Predicted effects of mutations in a 64-residue minibinder against peptidyl-prolyl cis-trans isomerase H

The target is peptidyl-prolyl cis-trans isomerase H from Neurospora crassa. The structures, contacts and changes in binding described here all come from computational models; none has been measured.

Target sequence: MAPTVLPASGNPLVFFDITLGGEPLGRITFELFKDVVPRTAENFRQFCTGESKNNLGRPQGYKGSKFHRIIPNFMCQGGDFLNGDGTGSTCIYGTKSFADENFLLKHDTPGLLSMANAGPNTNGSQFFITTVPTPFLDGKHVVFGKVVDGMDVVKKMENTKTGYRGKDVPNLDVVIAQCGEM

Starting binder sequence: MEERIRQIQEEVERDPSLENLEYAFNILDFIRDQYPGSDDPALMRRIESLMRELAEMIERKERQ

Computed backbone of the complex, before any changes:
């Protein structure tokens, strides 16, 4: 018997347990909008659970990866579990990247999950969490989820010091110590 | 996008503190990084030109 109640839409719930410089900050819980962007949501979900396998047949995903770019009053970016610096990306679909599924959801609130990319139809594993509305990104980045709990953790991440190791690079690592589906 | 870039320019002109200059540079750098093969090359040239201006202003502030 499953004790957890899913959202009314049946959308998946996933989580990150965040550390800053090795110290726990708390848990962020996301709803993934499978009902609007099922391919984009499933890609993120599998990187949270580790169901995706790399070319060596080993689980791959966000566990142990870091947020490599944080810009206060804008967003926190992560999901490069290959290189950790924004140069690496992959997806679950056996291709280098996958298409922009749609742009139905807008960057109209803080606390949204949206796909980072390198231009049209280049979605992979990198994503960002908005901390303000970012409507200038509408039609360019696919919104696919939202924070449903733990926005206080996102605010702590957003306010971390950056710059010593490069512009917008956290001075102390912001790590997804654990992640999964709820 | 054009309006956001205009807002960024106005904020820097109003308060050219090092913090505002670096914030403006970082947002423009994010936009540029996400659209390296943009179908709007004029917008990208404008972003790169503004980033060069901001970098020069930052360097002057850091020297005094």
């Amino acid at each position: 018997m499953a004790p957890t109640v899913l959202p009314a839409s049946g959308n998946p719930l996933v989580f990150f347990d965040i550390t800053l410089g090795g110290e726990p900050l708390g848990r962020i819980t996301f709803e993934l909008f499978k009902d609007v962007v099922p391919r984009t949501a499933e890609n993120f979900r599998q990187f949270c659970t580790g169901e995706s396998k790399n070319n060596l047949g080993r689980p791959q995903g966000y566990k142990g990866s870091k947020f490599h770019r944080i810009i206060p009053n804008f967003m926190c970016q992560g999901g490069d579990f290959l290189n950790g610096d924004g140069t690496g990306s992959t997806c679950i679909y056996g291709t280098k990247s996958f298409a922009d599924e749609n742009f139905l959801l807008k960057h109209d609130t803080p606390g949204l999950l949206s796909m980072a990319n390198a231009g049209p139809n280049t979605n992979g594993s990198q994503f960002f969490i908005t901390t303000v509305p970012t409507p200038f990104l509408d039609g360019k980045h696919v919104v696919f989820g939202k924070v449903v709990d733990g926005m206080d953790v996102v605010k702590k991440m957003e306010n971390t010091k950056t710059g010593y190791r490069g512009k917008d690079v956290p001075n102390l690592d912001v790590v997804i110590a654990q992640c999964g589906e709820m | 996008m054009e309006e956001r870039i205009r807002q960024i320019q106005e904020e820097v002109e109003r308060d050219p503190s090092l913090e505002n200059l670096e914030y403006a540079f970082n947002i423009l750098d994010f936009i540029r990084d996400q659209y390296p093969g943009s179908d709007d090359p004029a917008l990208m040239r404008r972003i790169e030109s503004l980033m060069r201006e901001l970098a020069e202003m930052i360097e002057r502030k850091e020297r005094q």

The first design combines M1L and N26R, and it is predicted to bind far more weakly than the starting design, which remains the baseline. M1 lies in the loop at the binder's N-terminus, where it contacts target F136. N26, on helix 2, rests against target I71 and D168. In the variant, neither L1 nor R26 is placed with confidence. Arginine could in principle attract the acidic D168, but any such benefit does not show in the ranking. Because the mutations are made together, the loss cannot be assigned to either one.

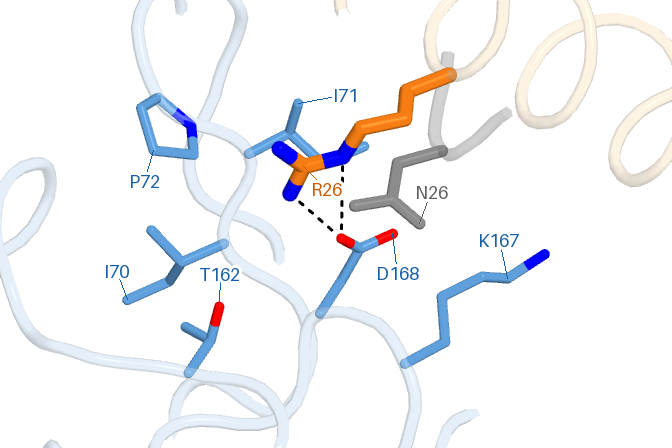
Close-up of N26R, with the old side chain in gray, the new one in orange and target residues including I71, K167 and D168 in blue. Only one of the repeated predictions is pictured each time, with dashes for its possible hydrogen bonds; the text follows the consensus of the predictions, so the two can differ.

N26Y, tested alone, is also predicted to impair binding severely, so the baseline is unchanged. The asparagine it replaces is a small polar residue lying against target I71 and D168. Tyrosine brings a much larger aromatic ring, and the model finds no reliable position for it. A likely reading is that this part of the interface has little room for a bulky side chain. That would also fit the poor result of the design containing N26R, although N26R was not tested by itself.

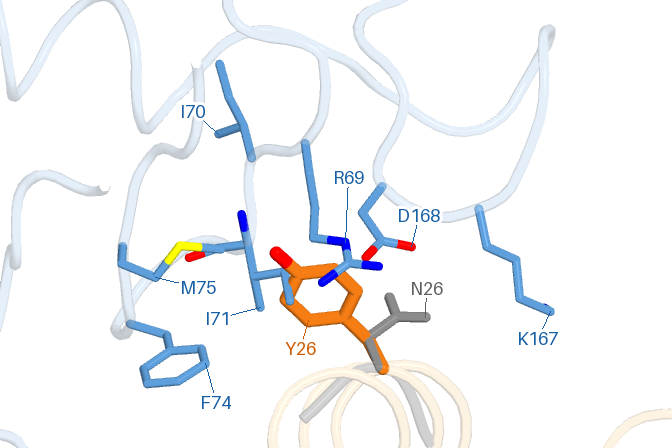
Close-up of N26Y, with the variant laid onto the earlier design's pose, near target I71, K167 and D168.

F30L gives a large predicted loss, and the baseline stays as it was. F30 is on helix 2, and its aromatic ring touches target R69, F74, M75, F128 and L137, a largely hydrophobic group. Leucine is also hydrophobic, but it is smaller and has no ring, and its placement is uncertain in the model. The result suggests that greasy character alone is not enough here, and that the size or aromaticity of phenylalanine matters.

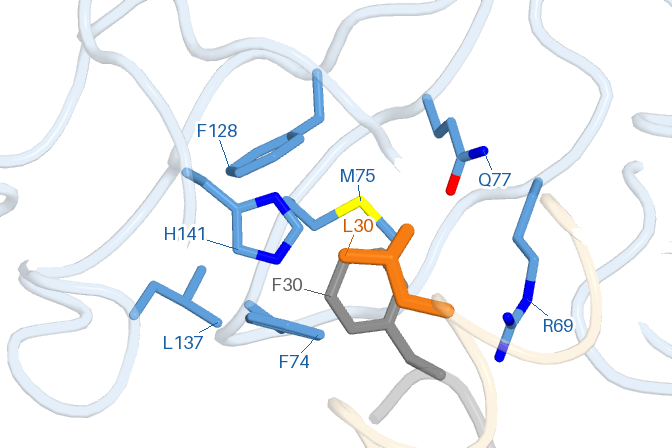
Close-up of F30L, with target residues including R69, F74, M75, F128 and L137.

F25K ranks worse than the baseline, which is kept. F25 sits on helix 2 and packs against target K167. The mutation exchanges a neutral aromatic ring for a positively charged chain beside a lysine that is itself positive, and the new side chain has no dependable modelled position. Repulsion between like charges is a plausible reason for the predicted loss, together with the loss of the ring's contact.

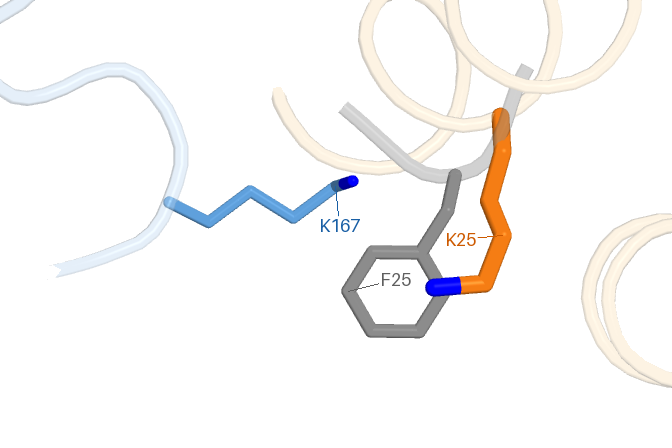
Close-up of F25K beside target K167.

Q34S is predicted to improve binding by a large margin and becomes the new baseline. In the starting design, the Q34 side chain, near the end of helix 2, hydrogen-bonds to the backbone of target N117 and packs on H141, while the residue's own backbone bonds to that of G119. Serine keeps the backbone pairing with G119 and gains a hydrogen bond to H141, but gives up the bond to N117. Elsewhere in the binder, D29 forms a salt bridge with target R69 and F30 adds a contact with H141, while Y35 loses its hydrogen bond to H141. The shorter side chain may simply fit better against this loop region.

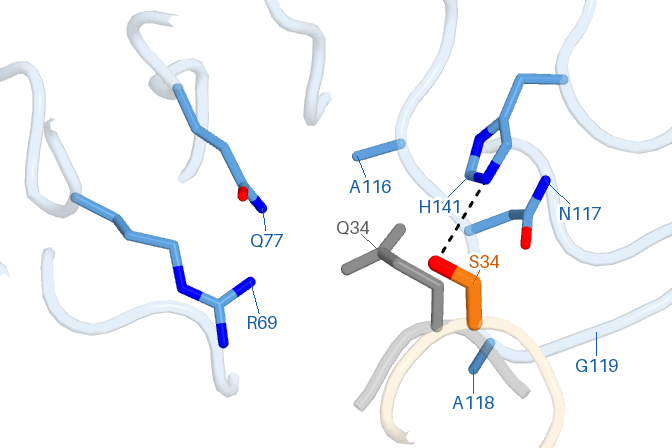
Close-up of Q34S, with target residues including R69, N117, G119 and H141.

D29S ranks better than the Q34S design and replaces it as the baseline. This is a less obvious result, because D29, on helix 2, has just been modelled in a salt bridge with target R69, and S29 makes only slight contact with that residue. One possible explanation is that D29 also lay near the acidic D168 in the starting model, so removing its negative charge could relieve repulsion. Binder D33 remains available as an acidic partner for R69. The prediction therefore shows that an added salt bridge is not automatically a net gain.

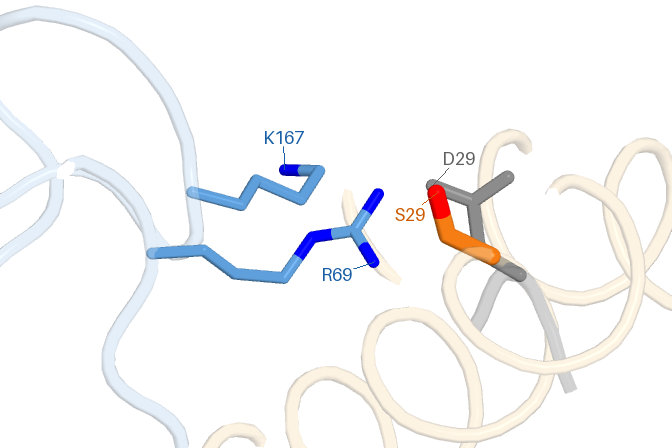
Close-up of D29S, with target R69 and K167.

Y23F leaves predicted binding about the same, and the baseline is retained. Y23, near the start of helix 2, packs on target I71 and N73, and its side chain hydrogen-bonds to the backbone of N73. Phenylalanine preserves the packing but lacks the hydroxyl group, so that hydrogen bond disappears. In the same model, I27 gains a contact with target F136 and N26 loses one with K167. The small net effect suggests that the aromatic ring accounts for more of this residue's value than its hydroxyl does.

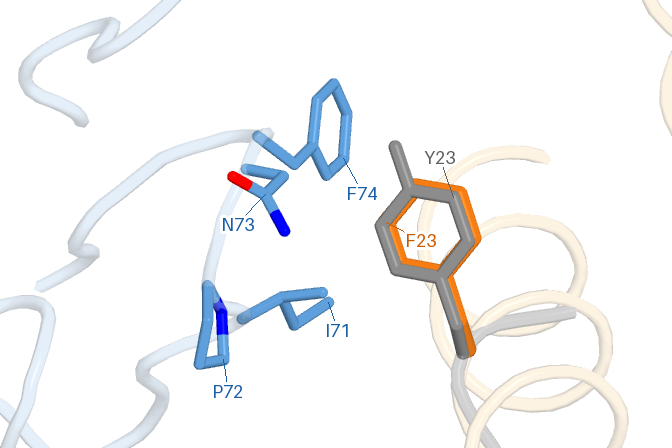
Close-up of Y23F, with target I71, P72, N73 and F74.

M1Y is predicted to bind far more weakly, so it is not carried forward. The methionine at the N-terminus contacts target F136 through a flexible, hydrophobic side chain. Tyrosine maintains that contact and even reaches K140, yet N26 loses its contact with K167 and Y35 loses its own with K140. The larger ring may disturb the surrounding arrangement, but the listed contacts do not account for so large a loss. More contact at the mutated position does not ensure a better design.

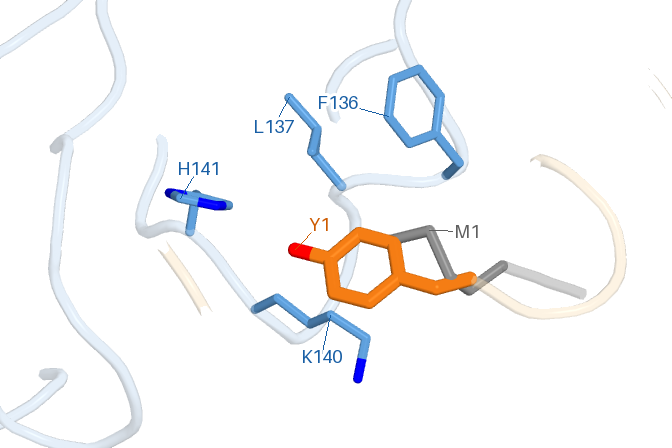
Close-up of M1Y, with target F136, L137, K140 and H141.

F30Q is another large predicted loss, and the baseline does not change. By this stage F30 touches target H141 as well as R69, F74, M75, F128 and L137. Glutamine replaces its ring with a flexible polar chain, for which the model offers no trustworthy placement. A polar amide is likely to be a poor match for the hydrophobic residues in this group. Together with F30L, this result points to a need for a large aromatic side chain at position 30.

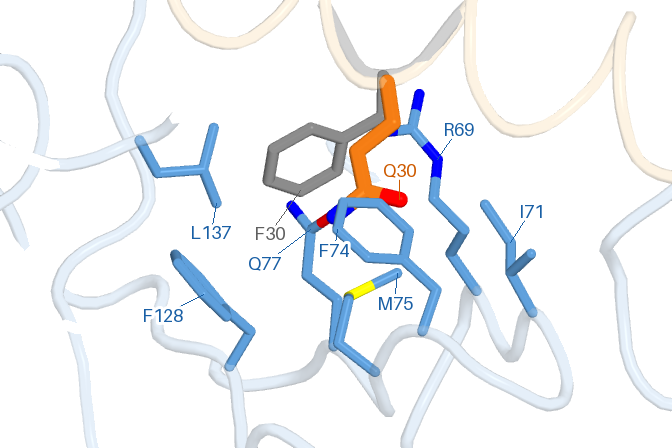
Close-up of F30Q, with the variant laid onto the earlier design's pose, near target residues including R69, F74, M75, F128 and L137.

E22Q/S34I ranks far worse than the baseline, which again stays in place. E22, on helix 2, has no steady contact with the target, whereas S34 pairs backbone to backbone with target G119. Neither Q22 nor I34 has a confident position in the variant. Isoleucine is bulkier than serine and cannot offer a side-chain hydrogen bond, so it may suit this site poorly. Even so, the paired test does not separate its effect from that of E22Q.

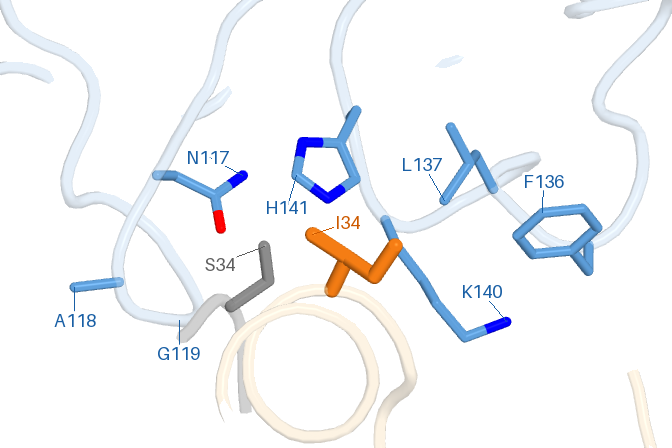
Close-up of S34I, with target residues including N117, A118, G119 and H141.

S34T, a much smaller change at the same position, is nevertheless predicted to impair binding greatly. The baseline keeps S34. Threonine retains the hydroxyl group and the backbone hydrogen bond with target G119, and it also packs on H141. What it adds is a methyl group, so tight space around position 34 is a reasonable inference. The contacts themselves show no clear defect, which leaves the size of the loss only partly explained.

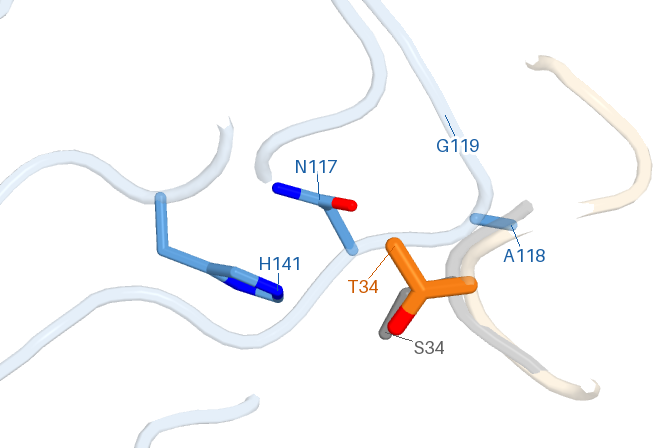
Close-up of S34T, with target N117, A118, G119 and H141.

R4V brings a large predicted loss, and the baseline is kept. R4 lies on helix 1 and packs on target F136. Valine still touches F136, but it is shorter and uncharged. Around it, M1 and I31 lose their contacts with F136, and N26 loses its contact with K167. The long, positively charged side chain may help maintain the arrangement around F136, although no charged target partner is seen for it.

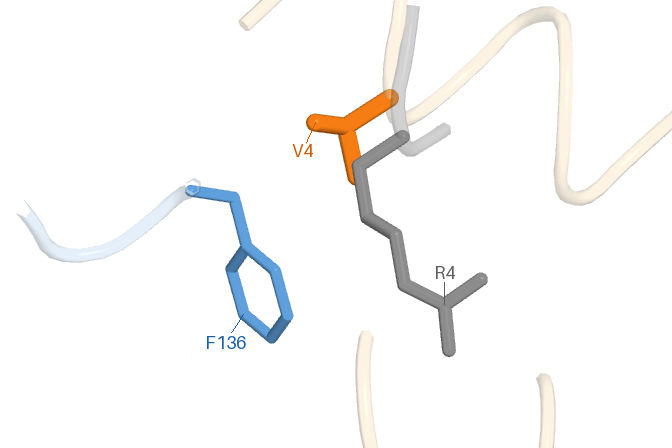
Close-up of R4V beside target F136.

R4K/I27V is predicted to improve binding and becomes the new baseline. On helix 1, K4 keeps both the positive charge of R4 and its packing on target F136. On helix 2, V27 is slightly smaller than I27 but still packs on target F74. Both substitutions are conservative, and the contacts reveal no obvious source for the gain. Nor can the improvement be credited to either mutation, since they are introduced together.

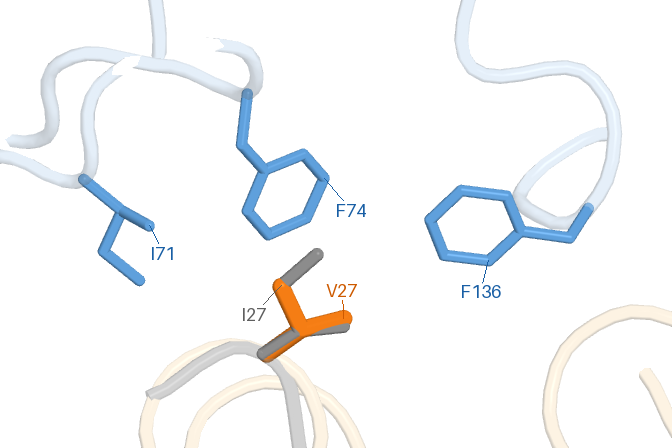
Close-up of I27V, with target I71, F74 and F136.

Y23F, now tested in the new baseline, again produces no clear change in predicted binding, and Y23 is retained. As before, the phenylalanine packs on target I71 and N73 while the side-chain hydrogen bond to the N73 backbone is lost. This time no other contact changes accompany it. The repeated result supports the view that the hydroxyl contributes little overall, perhaps because the bond's benefit is offset by the cost of removing water from the polar group.

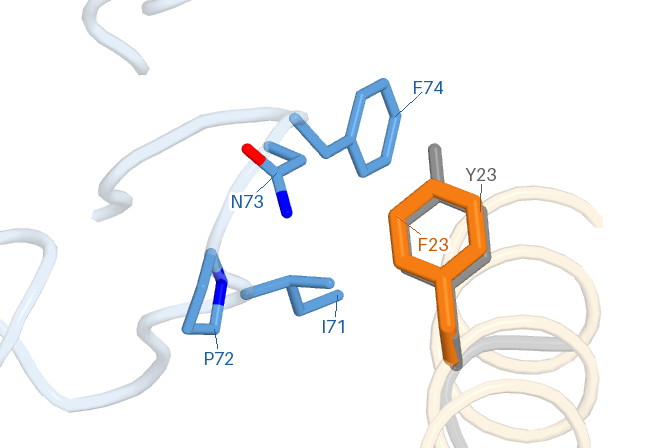
Close-up of Y23F in the later baseline, with target I71, P72, N73 and F74.

K4I ranks worse, and the baseline keeps its lysine. Isoleucine continues to pack on target F136, but the positive charge is gone and M1 no longer touches F136. This echoes R4V, where a shorter, uncharged side chain also coincided with the loss of the M1 contact. Hydrophobic contact with F136 is evidently not sufficient at this position; a long, positively charged chain appears to suit it better.

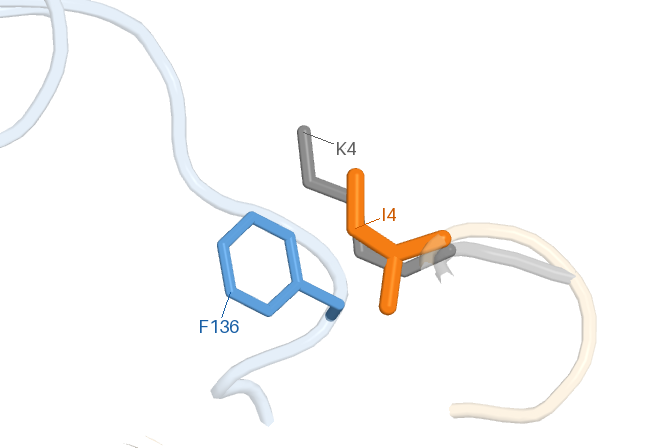
Close-up of K4I beside target F136.

F25Y/Y35A is predicted to bind about as well as the baseline, which is not replaced. Y25 preserves the aromatic packing on target K167. In the loop after helix 2, A35 loses the contact that Y35 made with K140, and neighbouring P36 loses its contact with G119. The balance may mean that both changes are tolerated, or that a benefit from one hides a cost from the other. The combined test cannot distinguish these possibilities.

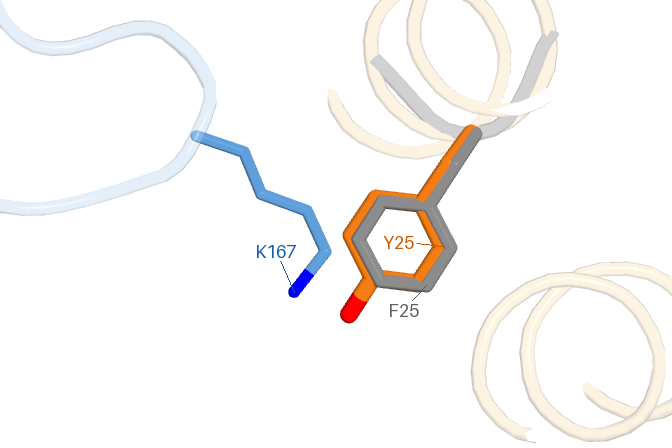
Close-up of F25Y beside target K167.

The best design overall is the one carrying R4K/I27V/D29S/Q34S, and it is predicted to bind far more tightly than the starting design.

Final binder sequence: MEEKIRQIQEEVERDPSLENLEYAFNVLSFIRDSYPGSDDPALMRRIESLMRELAEMIERKERQ

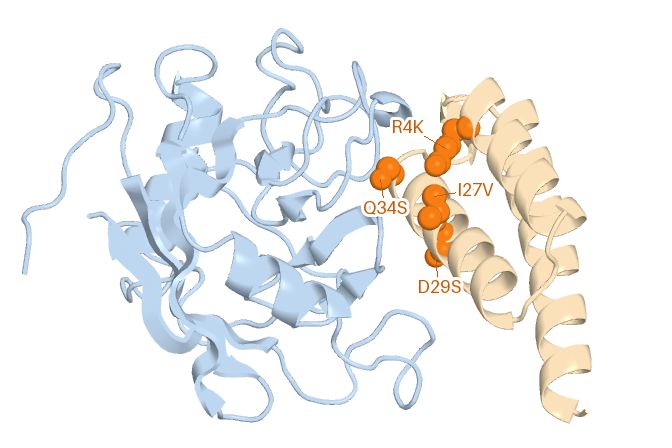
The whole final complex, with the target in pale blue, the binder in pale orange and the side chains that differ from the start shown as orange spheres.

For this target, the predictions favor a binder built around a large aromatic residue at position 30, set among target R69, F74, M75, F128, L137 and H141; both leucine and glutamine are poor substitutes. Position 34 favors serine, whose backbone pairs with G119, and even threonine is costly there. Position 26 is best left as asparagine, with bulky tyrosine avoided. An aromatic ring suits position 23, with or without a hydroxyl, and position 25 favors an aromatic over a lysine facing K167. Position 4 calls for a long, positively charged side chain against F136, while tyrosine should be avoided at position 1. At position 29, serine is favored over aspartate despite the lost salt bridge. D33, which pairs with R69, and I31, which packs on F136, also belong to the final interface, but neither was mutated, so their importance remains untested. The separate effects of R4K and I27V, and of F25Y and Y35A, are likewise unresolved.